The binder covers a patch of ribose 5-phosphate isomerase B from Acidobacteriota where a helix runs beside a short strand and the loop that follows it. The surface mixes exposed aromatic rings and small alanines with charged and polar side chains. The binder is a nanobody of 113 residues, and both chains are numbered sequentially as shown, without an antibody numbering scheme.

Target sequence: MADEQTRDRVRALVREVLDNALPAAEEEAGTASPSTSARPASAVPTRFINTAPEQHASPEPPFARDESSKLIITEDDVRGLARGARLRINEGARLTPLAADIVREQGIELVRRASRRGSRASKLVAVGADHGGYKMKEELKTFLAELGHHAHDFGTNSEDAVDYPDFAHAVARAVADGEAEVGIIIDGAGVGSAMTANKVPGVRAAACYTVAVAQNSREHNDANVLTLGSKTINTEQMREIVRAWLNTEISEDRHRKRVAKIVAVERQYSC

Starting nanobody: DVQLQASGGGSVQAGGSLRLSCVASQNIYGAPSMGWYRQVPGSQRERVALIVYSSKVYAGSVEGRFTISRDNAKNSIYLQMNNLKPEDSAVYYCRAYKRGEYWGQGTQVTVSS

Predicted complex (target, then binder):
Amino acid sequence: MADEQTRDRVRALVREVLDNALPAAEEEAGTASPSTSARPASAVPTRFINTAPEQHASPEPPFARDESSKLIITEDDVRGLARGARLRINEGARLTPLAADIVREQGIELVRRASRRGSRASKLVAVGADHGGYKMKEELKTFLAELGHHAHDFGTNSEDAVDYPDFAHAVARAVADGEAEVGIIIDGAGVGSAMTANKVPGVRAAACYTVAVAQNSREHNDANVLTLGSKTINTEQMREIVRAWLNTEISEDRHRKRVAKIVAVERQYSC
Amino acid sequence: DVQLQASGGGSVQAGGSLRLSCVASQNIYGAPSMGWYRQVPGSQRERVALIVYSSKVYAGSVEGRFTISRDNAKNSIYLQMNNLKPEDSAVYYCRAYKRGEYWGQGTQVTVSS
């Protein structure tokens, strides 16, 4: 029995050393389970444990820009920063070669911190579109990858005419089933897709045509599906709306209480 | 752990027909998306046909010639390929998306002039 206790301690110590991440008696804890089994982001979504940062407030010099929600920092993210500016980036972020050159040339200080919104940087996003949204959906997939997200694409796959409700339904189902954290659907106007998605229990879909509406849909309404109208916005507007939507989260209890009333209405008519 | 078994490939002359089958090891009814992809060596897989709930979507190069269908009772999807052309030669893979993405092992289709 004494030898068994010693062997158990040795196994625990070896596991601790092999984990690399200093997990031991200081349980920051689930982070010590390194992504040793981490699949490529394209294969299986990794759900991060919500780890609150330490509660010591440190006054920091102001940041010129905060890009801590991205895993890839491009030249556009650093362009226009003043010499010696402080840029807040994600702990795991990587820079493109051109971005790295700009940072070095301008003496930009990279400060690695967790995202201020408490969410992990990478999300699994279900995407779908009808024929009218097809081209913008393909641009969206590229943009999501630039932001460090993974997209599951439910179609359509050409500009040939299709019925938008089937694609909105597929995206909404993936979100409701927990396979995707959020969904984005594009059709001509975005309205019918939001109506369809909202028929799926657990979905709160919002049609958003501006950054302000997109932020509100997240912060106040906890929307988990975004719909866009390809005939009402261009690619640059789509990028701004999607960036803001993915980087905004509900944070106040008064908003959560109202969302609970939305859920209660749904529950009343679902059973 | 859904396993997909593709079959029905073979060699045919141009203008011929083949029917591909894909059988799932588990119940896949209600899956949001199922379909067929194809790959020529050295190229990326391309979508050939999808079923997204009640919508059927085809690549432009096969529209009017190929028909995708689903038989939920047999846990199967099919691809009826008519008027085959040499450029349809490829390995055909079935795919299902239900609580994850699953691929079949592929079946070879060869269309000779």

All structures and binding outcomes here are computed predictions, not measurements.

In the starting design, CDR2 lies along the target helix. Its V52 rests on D166 and F167, while Y53 lies against D166, H169 and A170 and hydrogen-bonds to R173. The binder's S54 and S55 hydrogen-bond to D166, and S55 and V57 contact F167. From CDR1, P32 meets the target's A170 and R173; from CDR3, Y97 meets H152, F154 and E179; and framework residue R47 forms a salt bridge with D153. Each variant is built on and compared with the best design so far, called the reference, which is initially this starting design.

The Y53→K + S55→V variant is predicted to be a weaker binder than the reference. It cannot be placed reliably on the target, so only the original contacts offer an explanation. Lysine replaces a ring lying on the helix with a positive charge near the target's R173, and valine lacks the hydroxyl that bonds to D166. Either could be responsible.

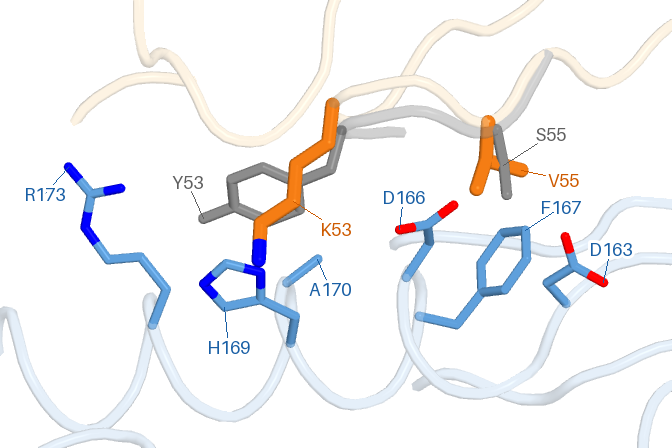
Y53→K + S55→V laid onto the reference pose near target D166, F167, H169 and R173, with old side chains gray, new ones orange and target residues blue. Throughout, dashed lines are the polar contacts of just the one model drawn; only those that persist from model to model count as bonds in the text.

With Y53→L + V57→I + Y97→R in place, the target is predicted to be engaged less well than by the reference. Again no dependable arrangement emerges. Leucine cannot keep the tyrosine's hydrogen bond to R173, isoleucine adds bulk beside F167, and arginine removes the ring that lies against H152 and F154. Their separate costs are unknown.

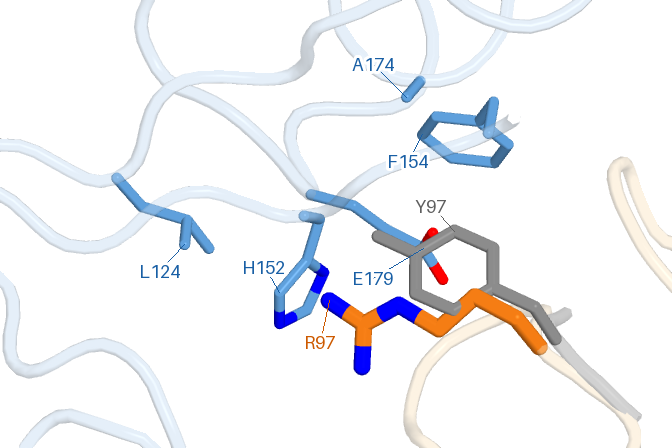
Y97→R laid onto the reference pose, with target H152, F154 and E179.

On this prediction, G100→R would make binding no different. Glycine only grazes the target's E179, and arginine does the same, forming no salt bridge despite its opposite charge. The binder's R47 gains a hydrogen bond to N157, without evident benefit, and the reference is kept.

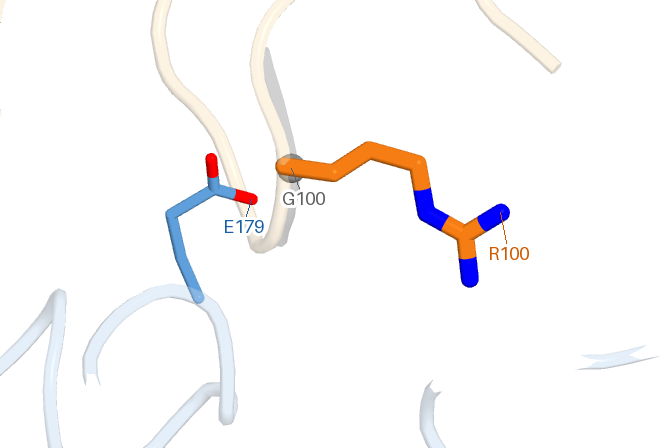
G100→R beside target E179, with the old binder laid onto the new pose.

In the V52→M + Y53→E + S54→N variant, predicted recognition of the target is poorer than in the reference. Its position on the target is uncertain. All three original residues contact D166, and glutamate would bring a like charge close to that aspartate while removing the tyrosine ring. Repulsion is plausible, although the larger methionine and asparagine may also contribute.

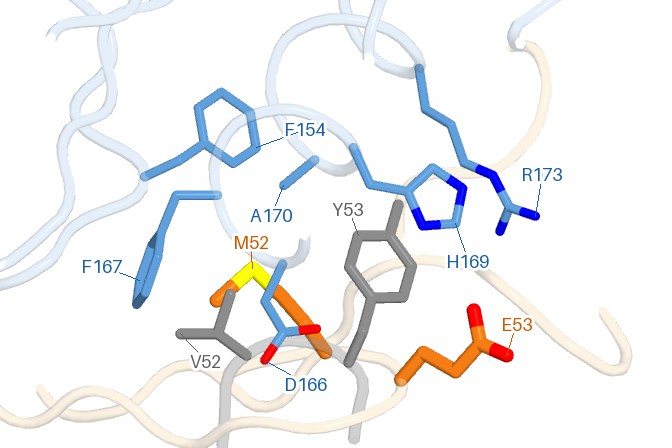
V52→M and Y53→E, with target D166, F167, H169 and R173.

For G30→D, the binding call is a predicted improvement over the reference. Glycine in this CDR1 position makes only glancing contact with the target's R173, whereas aspartate forms a salt bridge and a backbone hydrogen bond with it. R47 again picks up its bond to N157, but that brought no benefit with G100→R, so the closer engagement of R173 is the likelier cause. This variant becomes the reference.

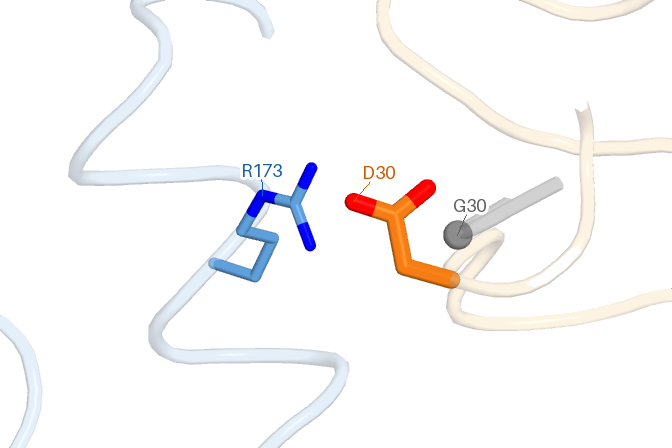
G30→D beside target R173.

Under P32→I + V57→A + Y97→F, the interface is expected to become much stronger. Isoleucine keeps proline's contacts with A170 and R173 and also reaches F154 and A174, bridging a largely nonpolar patch between strand and helix. Phenylalanine retains tyrosine's contacts with H152, F154 and E179. V57, which in the reference now rests on N157, gives way to an alanine that only brushes T156 and N157.

The binder also shifts: its S33 loosens from F154, its R95 loses a hydrogen bond to H152, and R47 approaches the like-charged K137. The wider nonpolar contact of I32 may outweigh these costs, but no mutation is isolated. All three are carried into the new reference.

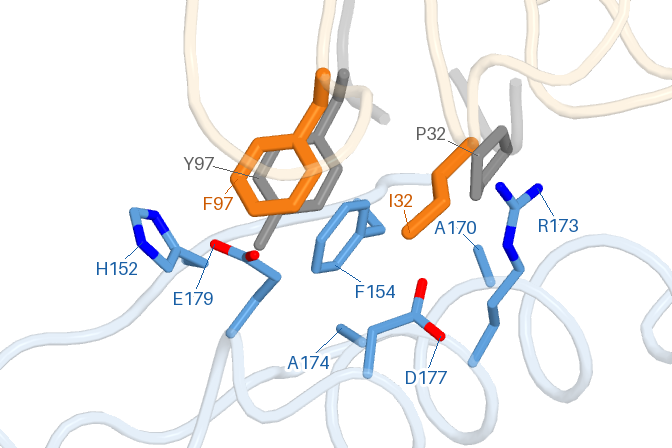
Y97→F and P32→I, with target H152, F154, A170, R173, A174 and E179.

The A57→K variant is predicted to be a much weaker binder than the reference. Alanine sits lightly against the target loop at T156 and N157, and with lysine no credible complex is found. Since valine and alanine are both accommodated here, the long, charged side chain probably does not fit against that loop.

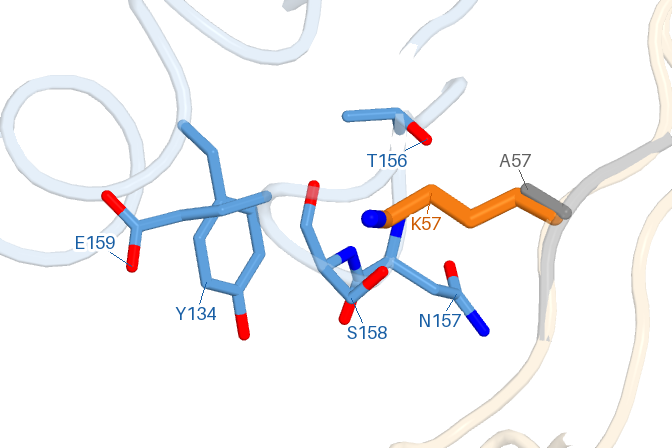
A57→K laid onto the reference pose, with target T156, N157, S158 and E159.

With D30→R + A31→S + F97→Y in place, the modelled engagement of the target is worse than that of the reference. By now D30 holds R173 only through a backbone hydrogen bond, which arginine preserves, and serine skims R173 as alanine did. Tyrosine keeps the ring contacts and even adds a hydrogen bond to H152, while the binder shifts. These contacts do not explain the loss, though a positive charge beside R173 may be unfavorable.

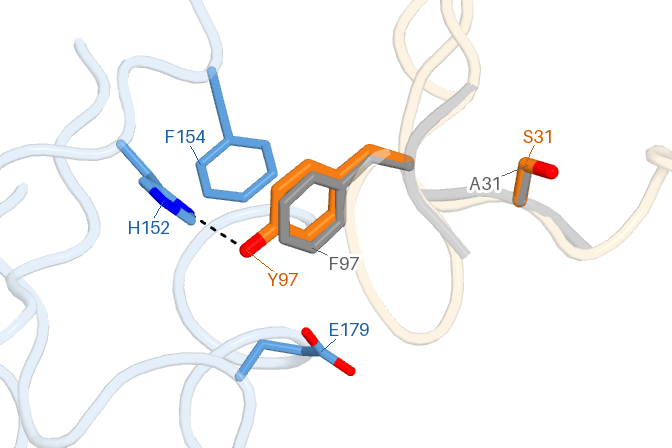
F97→Y and A31→S, with target H152, F154 and E179 and the old binder laid onto the new pose.

On this prediction, V52→H + Y53→T would make binding much weaker. The variant finds no well-defined position. Histidine puts a larger, polar ring where valine fits against D166 and F167, and threonine is probably too short to cover H169 and A170 and reach R173 as tyrosine does.

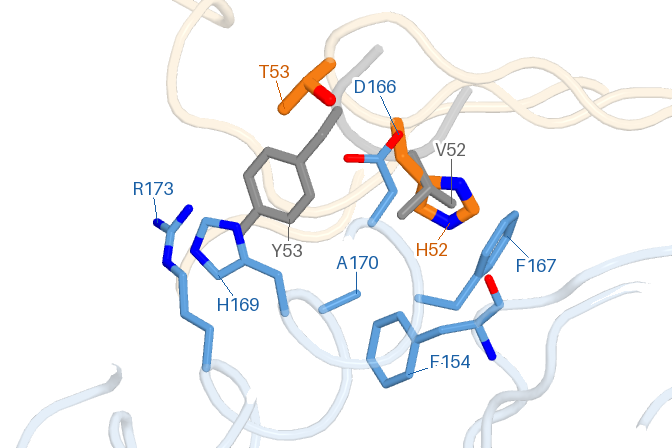
V52→H + Y53→T laid onto the reference pose, with target D166, F167, H169, A170 and R173.

In the S55→N + A59→H variant, computed recognition of the target is far poorer than in the reference. Asparagine still hydrogen-bonds to D166 and contacts F167, and it newly reaches V162 and the backbone of D163. However, it loses serine's backbone bond and close packing with D166, and a backbone bond to that residue appears at the binder's S54 instead. Histidine, like alanine, only grazes N157. The larger residue at 55 may disturb the seating of CDR2, but the contacts do not clearly account for so large a loss.

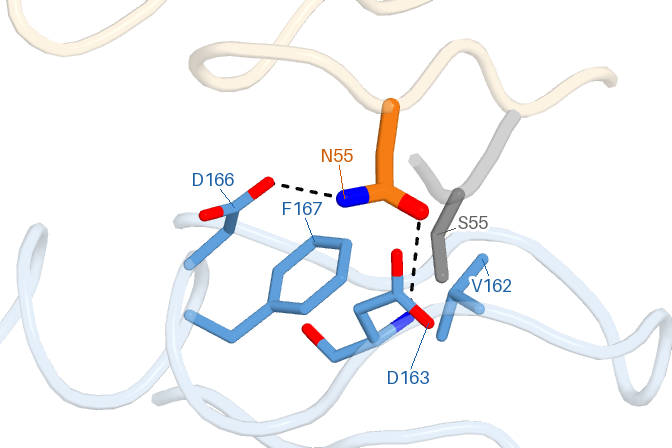
S55→N, with target V162, D163, D166 and F167.

For S55→K, the call is greatly weakened predicted binding relative to the reference. No reliable complex is obtained, even though lysine complements the charge of the nearby D163 and D166. This single mutation shows that position 55 matters by itself. Together with the valine and asparagine variants, it suggests that the site needs a small hydroxyl-bearing residue able to nestle against D166 and F167.

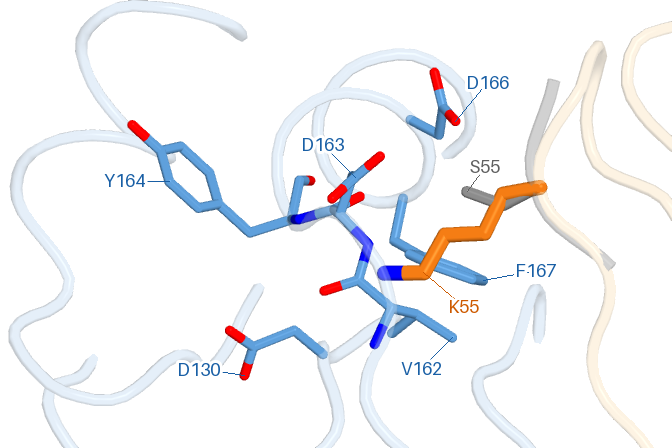
S55→K laid onto the reference pose, with target D163, Y164, D166 and F167.

Under L50→S + V52→H + A59→E, the interface is expected to become much weaker. The binder's placement is again unresolved. Serine removes a nonpolar side chain lying loosely over F154, G155, N157 and F167, and glutamate adds charge near N157. V52→H is shared with an earlier, much weaker variant, which makes it a suspect, although it is never tested alone.

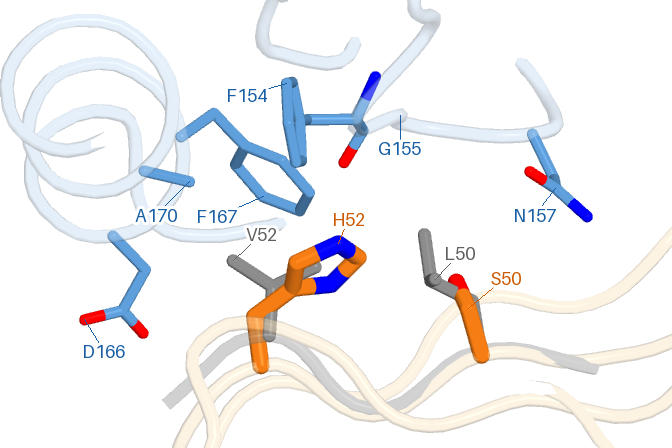
V52→H and L50→S laid onto the reference pose, with target F154, N157, D166 and F167.

The S54→R + Y58→T variant is predicted to be a stronger binder than the reference. Arginine gives up serine's hydrogen bond to D166 and makes no salt bridge in its place, while threonine, like tyrosine, only brushes N157 and S158. Elsewhere, the binder's L50 settles against N157, and its E63 is no longer close to the like-charged D160. The gain may therefore be indirect, and neither mutation can be credited alone. Both enter the new reference.

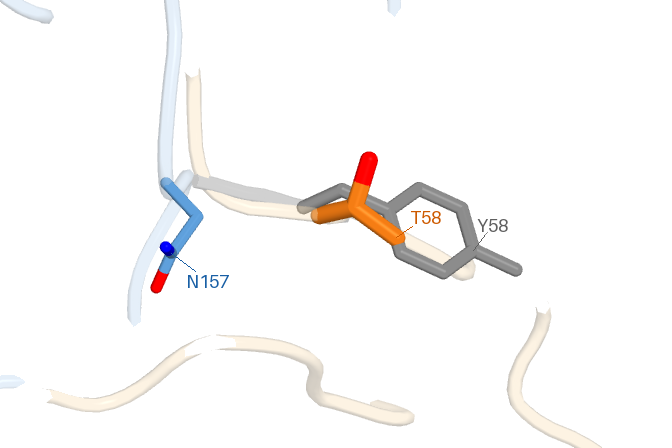
Y58→T beside target N157, with the old binder laid onto the new pose.

With S33→A in place, the target is predicted to be engaged about as well as by the reference. Alanine sits more closely on the target's F154 than serine does, but this small nonpolar contact apparently adds little, and the mutation is not retained.

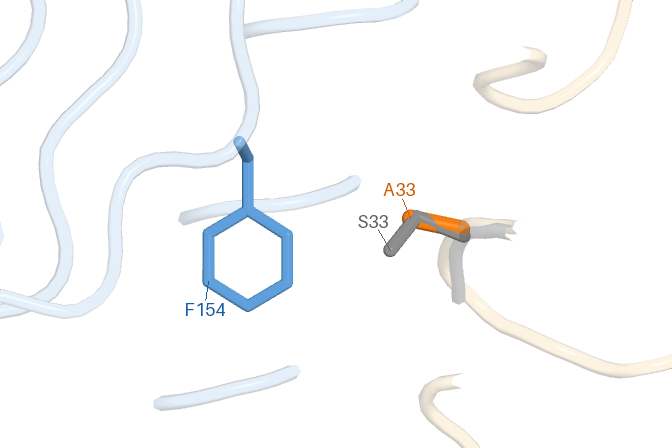
S33→A beside target F154.

The best design overall thus carries G30→D + P32→I + S54→R + V57→A + Y58→T + Y97→F. Its interface is modelled with confidence, and its predicted binding is far better than that of the starting design.

Final nanobody: DVQLQASGGGSVQAGGSLRLSCVASQNIYDAISMGWYRQVPGSQRERVALIVYRSKATAGSVEGRFTISRDNAKNSIYLQMNNLKPEDSAVYYCRAFKRGEYWGQGTQVTVSS

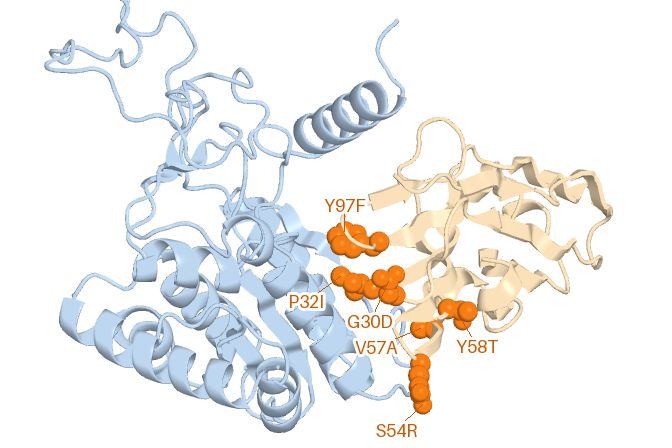
The final complex, with the target pale blue, the binder pale orange and side chains that differ from the start as orange spheres.

Against this target, the predictions favor a CDR2 that fits the helix closely: a compact nonpolar V52 on D166 and F167, an aromatic Y53 reaching from H169 and A170 to R173, and a small S55 hydrogen-bonding to D166. The evidence is most direct for S55, since V52 and Y53 change only alongside other mutations. The predictions also favor aspartate at binder position 30 beside R173 and, as a group, isoleucine at 32, alanine at 57 and phenylalanine at 97, with I32 and F97 sharing the target's F154. Around this core, the binder's R47 pairs with D153 and bonds to N157, L50 rests on N157, R99 pairs with D177, and the backbone of G100 bonds to E179.

Positions 33 and 100 tolerate the mutations tried, and arginine at 54 with threonine at 58 is favored as a pair. The predictions argue against lysine at 55 or 57, against combinations that replace V52 or Y53, and against assuming that an opposite charge or an extra hydrogen bond will compensate for a poorer fit.